The target was the PucR family transcriptional regulator ligand-binding domain-containing protein from Kineococcus.

Target sequence: MVTVADLLAVDGLALRALGGPTGTALRWVATSELDDPTPFLEGGELLLTTGLRVAGATAPGGGDWPGWVAGLARAGVAAVGFGVGLGHREVPAGLVAAGHELGVGVLEVPPPTPFIAISRAVADLLQRGEQAADTAALQTVRELTREAGGAAAAPRVLRRLAAAVGGVAWLL

Starting binder: RRRRRRRLLLIRDDLGVDSFSVRFDEDGDIVFTLSNGGRPIVHFAFDPDEEDIVEAWLRRFFGDPEIVEELLEFIREFLED

Here is the predicted structure of the unmutated complex.
């Protein structure tokens, strides 16, 4: 299981945790500058944004960060990675406060760190977990195939493979 | 009529991004999408007059000036059609 804390530990990204939980599981990365990204979210995301459209969509000098974060929390977003240096010099205090209150992690992404580097880091972390599970699953498949010796064992083997890779069926 | 989609297979990597597409939406804004297997993972809409904001955003996302230049050229060609 890959968490926000695991991503924070990656050398060279210079990410800073500003608020909210860091033990939350990450399933993928999404990037959006939409005012409401939730129709495109499936849960477990690290959401990367610069906040360009959110702050400018409602009122001068600030957006409705509590409302925005509440929507992300309902969609099951694990954390927001907020890219500073484009439109915002720093992560808005209202966003940090809302992340604390509503249980959404809030990370600062510094200007030298491009968003695609974060996507690569998360993908690498997730792939390492899948490779470890795949090795264990392959050893289990060999053992079960030897003992079962038939088609009746195949559905159970597939369920064990799915469980080993975290329930995601893209390999199957 | 010059309003149609273009799709460019710009990025194919292990991060699950295999295409970049550009279209006009119903409000006349230019929407671009990064996708994986036809599933959009990035949505961003901009007014055609906001090219400098788009450039700055692409630099923020990709960090690689050569990729950014290629994407900007693609967008400019789309706007000329």
């Amino acid at each position: 299981m890959v968490t926000v804390a695991d991503l924070l530990a990656v050398d060279g990204l210079a990410l800073r945790a500003l608020g909210g939980p860091t033990g939350t599981a990450l399933r993928w990365v999404a990037t959006s500058e939409l005012d409401d990204p939730t129709p495109f979210l499936e849960g477990g995301e690290l959401l990367l944004t610069t906040g360009l459209r959110v702050a400018g969509a409602t009122a001068p000098g600030g957006g409705d960060w509590p409302g925005w974060v509440a929507g992300l929390a309902r969609a099951g977003v694990a954390a927001v990675g907020f890219g500073v240096g484009l439109g915002h010099r720093e992560v808005p205090a209202g966003l940090v406060a809302a992340g604390h209150e509503l249980g959404v992690g809030v990370l600062e992404v510094p200007p030298p760190t491009p968003f695609i580097a974060i996507s690569r880091a998360v993908a690498d972390l997730l792939q390492r977990g899948e490779q470890a599970a795949d090795t264990a699953a392959l050893q289990t498949v060999r053992e079960l195939t030897r003992e079962a010796g038939g088609a009746a064992a195949a559905p159970r083997v597939l369920r064990r493979l799915a469980a080993a890779v975290g329930g995601v069926a893209w390999l199957l | 009529r010059r309003r149609r989609r273009r799709r460019l297979l710009l990025i194919r990597d292990d991060l699950g991004v295999d295409s970049f597409s550009v279209r006009f939406d119903e409000d006349g804004d230019i929407v671009f999408t990064l996708s994986n297997g036809g599933r959009p993972i990035v949505h961003f809409a901009f007014d055609p007059d906001e090219e400098d904001i788009v450039e700055a955003w692409l630099r923020r996302f990709f960090g690689d000036p050569e990729i950014v230049e290629e994407l900007l050229e693609f967008i400019r060609e789309f706007l000329e059609d």

All structures and outcomes here were computational predictions rather than measurements.

## Variant 1

The binder mutations G16F, G37E and H43F came back with a verdict of equivalent predicted binding, so none was kept. Unlike glycine, F16 reached target I116, S119, R120 and A123. On the binder's third strand, F43 retained the histidine's contact with target F40 but lost L34, while E37 found no steady partner. A gain and a loss may have cancelled out.

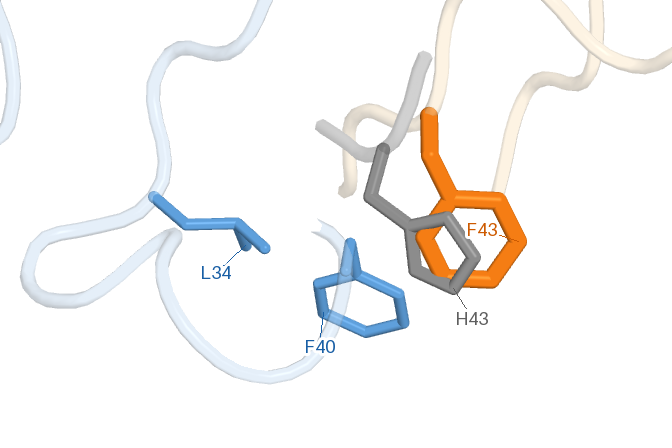
H43F beside target L34 and F40, with the old side chain gray, the new one orange and target residues blue. Here and below, any dashes link polar atoms that lie close in one sampled model; a bond that most other predictions lack is treated as absent in the text.

## Variant 2

Compared with the starting design, the binder carrying L15Q, F44A, I53V and R60N lost predicted affinity. It could not be placed reliably on the target. R60, in the binder's second helix, had hydrogen-bonded to the backbone of target V84, V109, P110 and T113. Asparagine was probably too short to substitute, though the other mutations may have contributed.

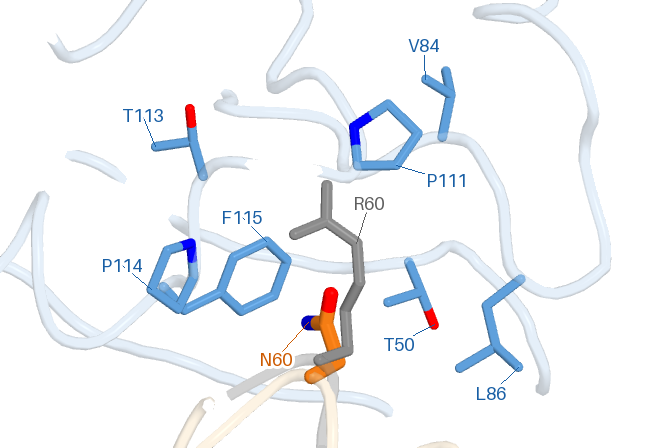
R60N overlaid on the earlier pose, near target V84, P111, T113 and F115.

## Variant 3

With L15Q, I41V, F44L and F62A, predicted binding dropped. Binder L15 and F62 had both rested against target I116, but Q15 let go and A62 only grazed it. L44 also made less contact with target E33 than phenylalanine had. The lost packing apparently outweighed a new backbone hydrogen bond between V41 and target T31.

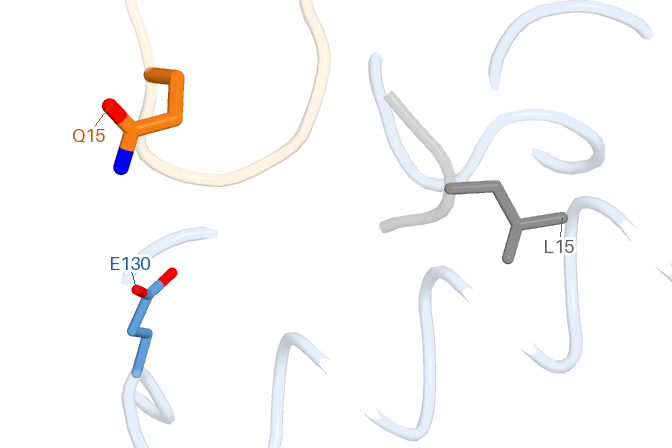
L15Q and target E130, with the old binder overlaid on the new pose.

## Variant 4

Once L15A, A56E and F62Q were introduced, the modelled interaction weakened. A15 and Q62 still touched target I116 in a shifted pose, and E56 settled against target L86. Contacts alone did not explain the decline, although polar side chains may have been poor partners for these hydrophobic residues.

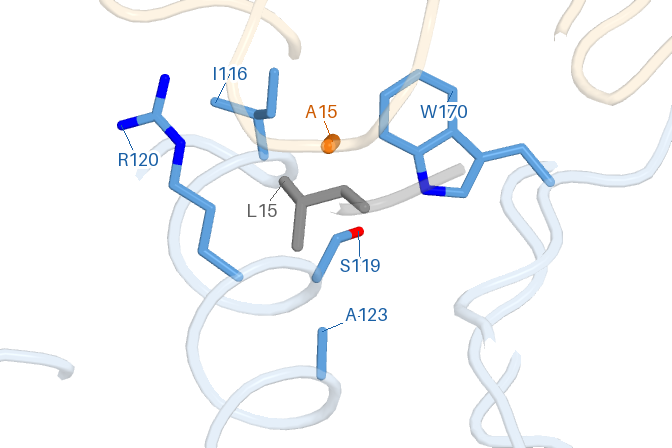
L15A with target I116, S119, R120, A123 and W170.

## Variant 5

What L15W, T33I, V42Y and H43M did, basically, was boost predicted binding by a wide margin, making this the best design so far. M43 kept the histidine's contacts with target L34 and F40, added S32, and formed backbone hydrogen bonds with target T31 and E33, as paired strands do. I33, on the binder's second strand, gained a hydrophobic contact with target F40. Y42 stayed against target T31, while W15 only brushed I116. Better strand pairing and coverage of target F40 plausibly helped, but no mutation could be credited alone.

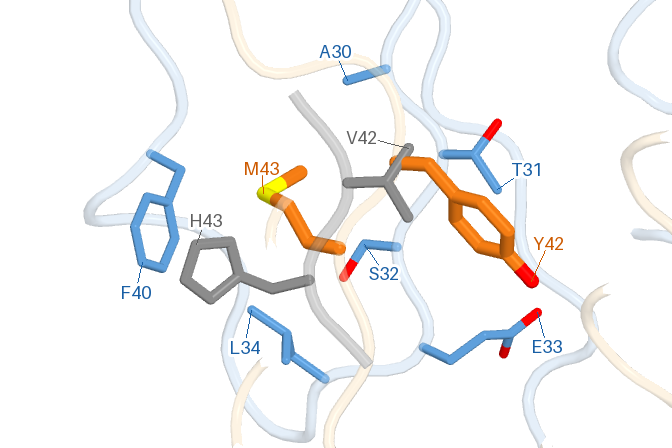
H43M and V42Y alongside target A30 through L34 and F40.

## Variant 6

For I33K, Y42F, E50K and F62L, the predicted verdict was a severely impaired binder. K33 largely lost the isoleucine's contact with target F40, and L62 nearly left target I116. In a binder loop, K50 broke the salt bridge to target R53 by replacing an opposite charge with a like one. F42 still lay against target T31, so the other changes looked more suspect.

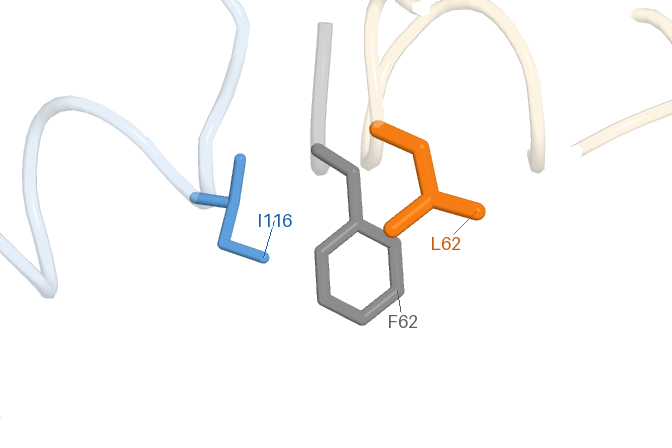
F62L and target I116, with the old binder overlaid on the new pose.

## Variant 7

Against the best design so far, the binder with R23Q, E50Q, R60L and F62Y showed a large loss of predicted affinity. No trustworthy complex emerged. Leucine could not supply R60's side-chain hydrogen bonds to the target backbone, and Q50 lacked the charge to pair with target R53. Either loss could have mattered.

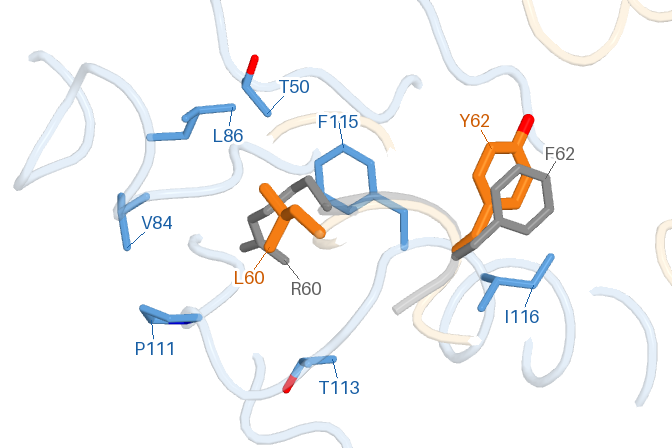
R60L and F62Y among target T50, V84, L86, P111, T113, F115 and I116.

## Variant 8

Given R23S, M43F and A45D, computed binding fell sharply. F43 preserved the backbone pairing but lost methionine's packing against target L34 and F40, and binder I33 also came away from F40. The rigid ring may have fitted less easily than a flexible chain. D45 touched target L34 without forming a salt bridge, and S23 gave up a marginal contact.

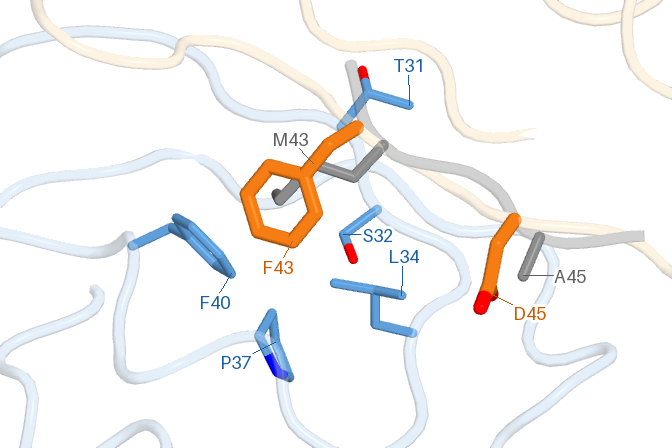
M43F and A45D near target T31, S32, L34 and F40, with the old binder overlaid on the new pose.

## Variant 9

After I33V, F44I, R60M and F61W went in, the predicted interaction weakened greatly. Again the binder had no dependable placement. Methionine was long but lacked arginine's hydrogen-bond donors. Tryptophan may also have crowded the spot where binder F61 had nestled against target T31, F115 and I116.

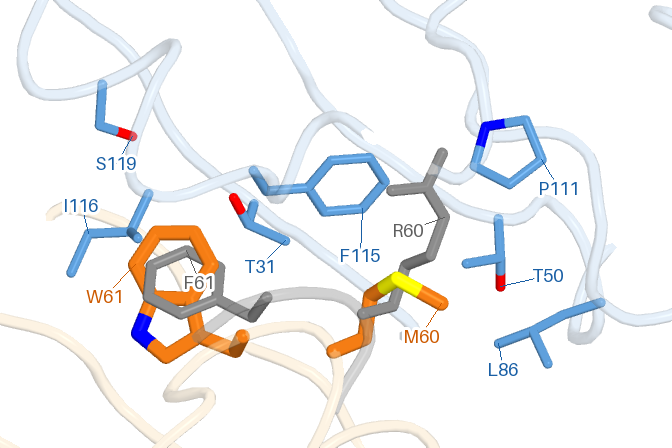
R60M and F61W overlaid on the earlier pose, near target T31, P111, F115 and I116.

## Variant 10

The net effect of D14E, G16F and A45D was to boost predicted binding, and this became the best design so far. F16 laid its ring along the target helix at I116, S119, R120 and A123. D45 touched target L34 and formed a salt bridge with R53, where alanine had offered a backbone hydrogen bond. E14 retained the backbone hydrogen bond to target R120.

G16F and A45D had each appeared earlier without an improvement, both times alongside F43, so their value probably depended on the surrounding residues.

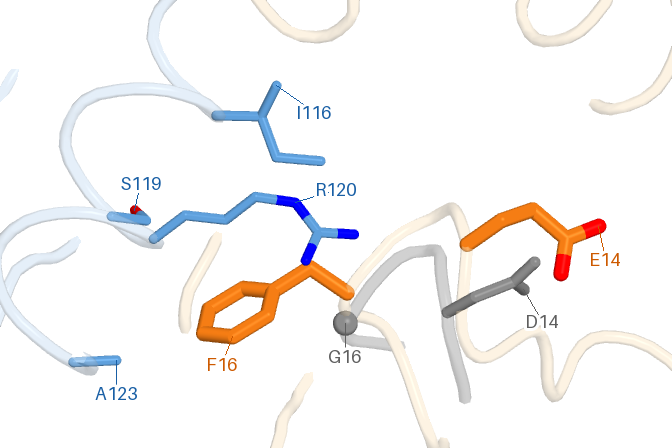
G16F and D14E beside target I116, S119, R120 and A123.

## Variant 11

The verdict on P40F, I41V, D45S and E50K was much poorer predicted binding. Both binder salt bridges to target R53 disappeared, with only a hydrogen bond from S45 remaining. The binder's third strand also lost its hold on target W28, where P40 had made a backbone hydrogen bond and I41 had packed. Both losses likely contributed.

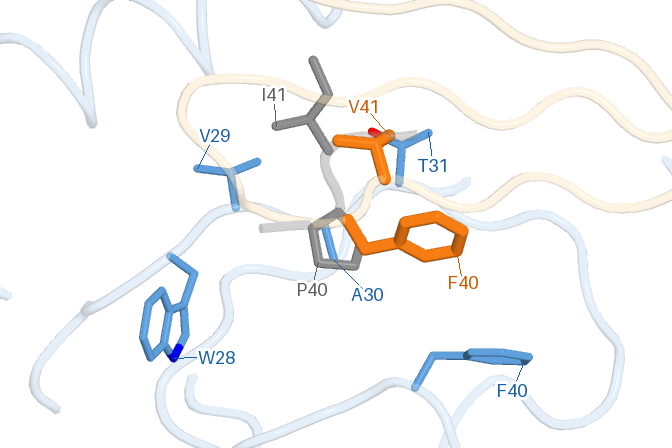
P40F and I41V near target W28, V29, A30, T31 and F40.

## Variant 12

Relative to the best design so far, the binder carrying Y42V, M43F and L72V lost a great deal of predicted affinity. F43 packed broadly this time, including against target L34 and F40, but lost the backbone hydrogen bond to E33. V42 still touched target T31, and position 72 stayed outside the interface. The pose moved and binder F16 left target I116 and S119, suggesting that local packing came at a cost elsewhere.

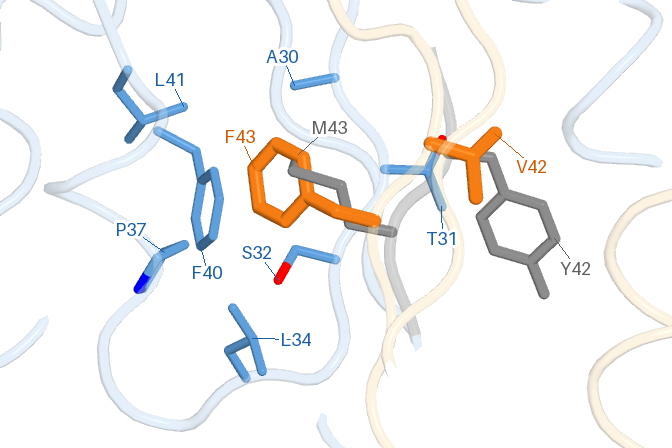
M43F and Y42V near target T31, L34, P37 and F40, with the old binder overlaid on the new pose.

## Variant 13

With E14W, V31I, P40W and Y42T, modelled binding dropped steeply. W14 and W40 found target I116 and V29, but gave up backbone hydrogen bonds to R120 and W28. I31 lost the valine's contact with target L34, while T42 remained against target T31. The bulky tryptophans may have displaced the binder, whose F16 slipped off target S119 and A123.

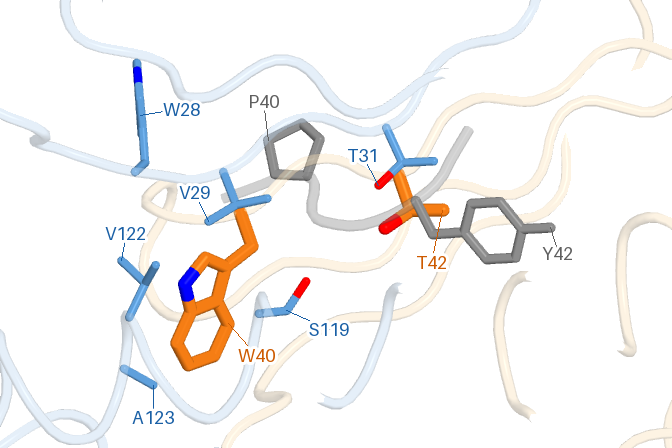
P40W and Y42T near target W28, V29 and T31, with the old binder overlaid on the new pose.

## Variant 14

Once F16Y, R39K, P40R and F44W were introduced, the computed interaction became far weaker. Y16 kept target S119 and A123 but lost I116 and R120, perhaps because its hydroxyl needed a different position. K39 and R40 lost the hydrogen bonds to target R27 and W28, and W44 lay against target S32 instead of E33.

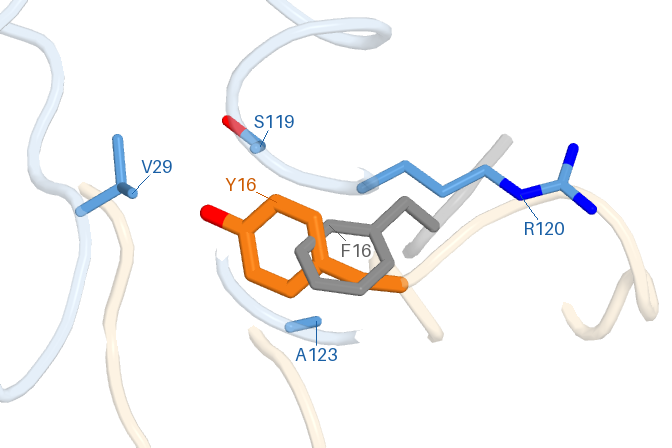
F16Y near target V29, S119, R120 and A123, with the old binder overlaid on the new pose.

## Variant 15

What R3E, Y42V and F62Y did was reduce predicted binding. Position 3 had no steady target contact, and Y62 still rested on target I116. V42 hardly reached target T31, and the neighbouring binder F44 and D45 lost their packing against target E33 and L34. The larger tyrosine at 42 may have helped seat this strand, though it was never changed alone.

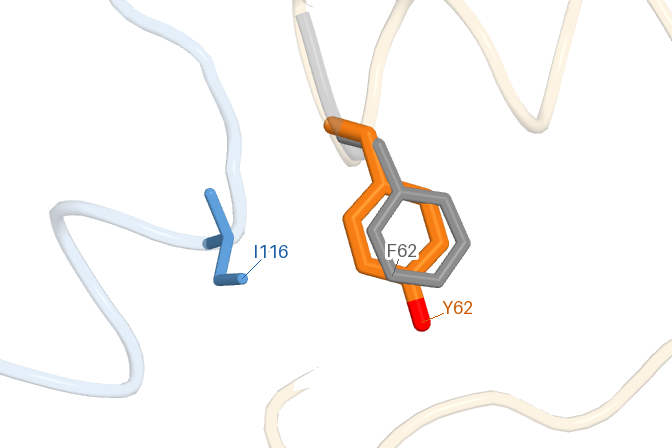
F62Y beside target I116.

## What the target favored

The best design overall was variant 10, predicted to bind far better than the start. It carried D14E, L15W, G16F, T33I, V42Y, H43M and A45D.

Final sequence: RRRRRRRLLLIRDEWFVDSFSVRFDEDGDIVFILSNGGRPIYMFDFDPDEEDIVEAWLRRFFGDPEIVEELLEFIREFLED

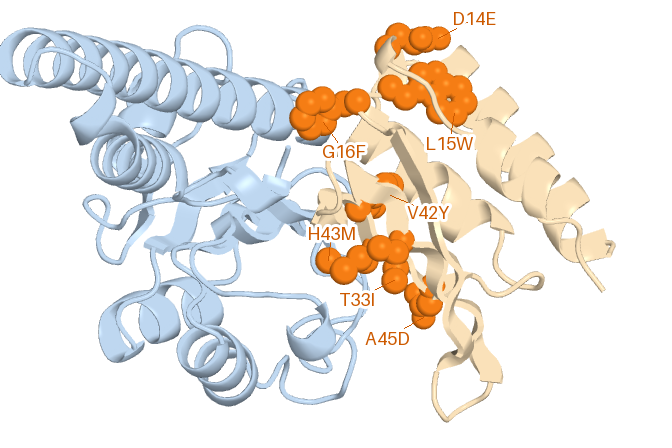
The final complex, with the target pale blue, the binder pale orange and side chains changed from the start as orange spheres.

The predictions favored a binder strand paired with target T31 and E33, carrying an aromatic Y42 and a flexible, hydrophobic M43, with P40 and I41 beside target W28. Binder M43 and I33 covered target F40, while binder F16, F61 and F62 supplied nonpolar rings around target I116. Acidic side chains at binder positions 45 and 50 suited target R53. Binder R60 appeared to be an anchor to the target backbone, since every variant replacing it lacked a reliable pose.

The predictions argued against replacing binder R60 or F62, putting lysine at 33 or 50, swapping M43 for phenylalanine, or adding bulk at 40. Because mutations always came in groups, these preferences remained inferences about individual positions.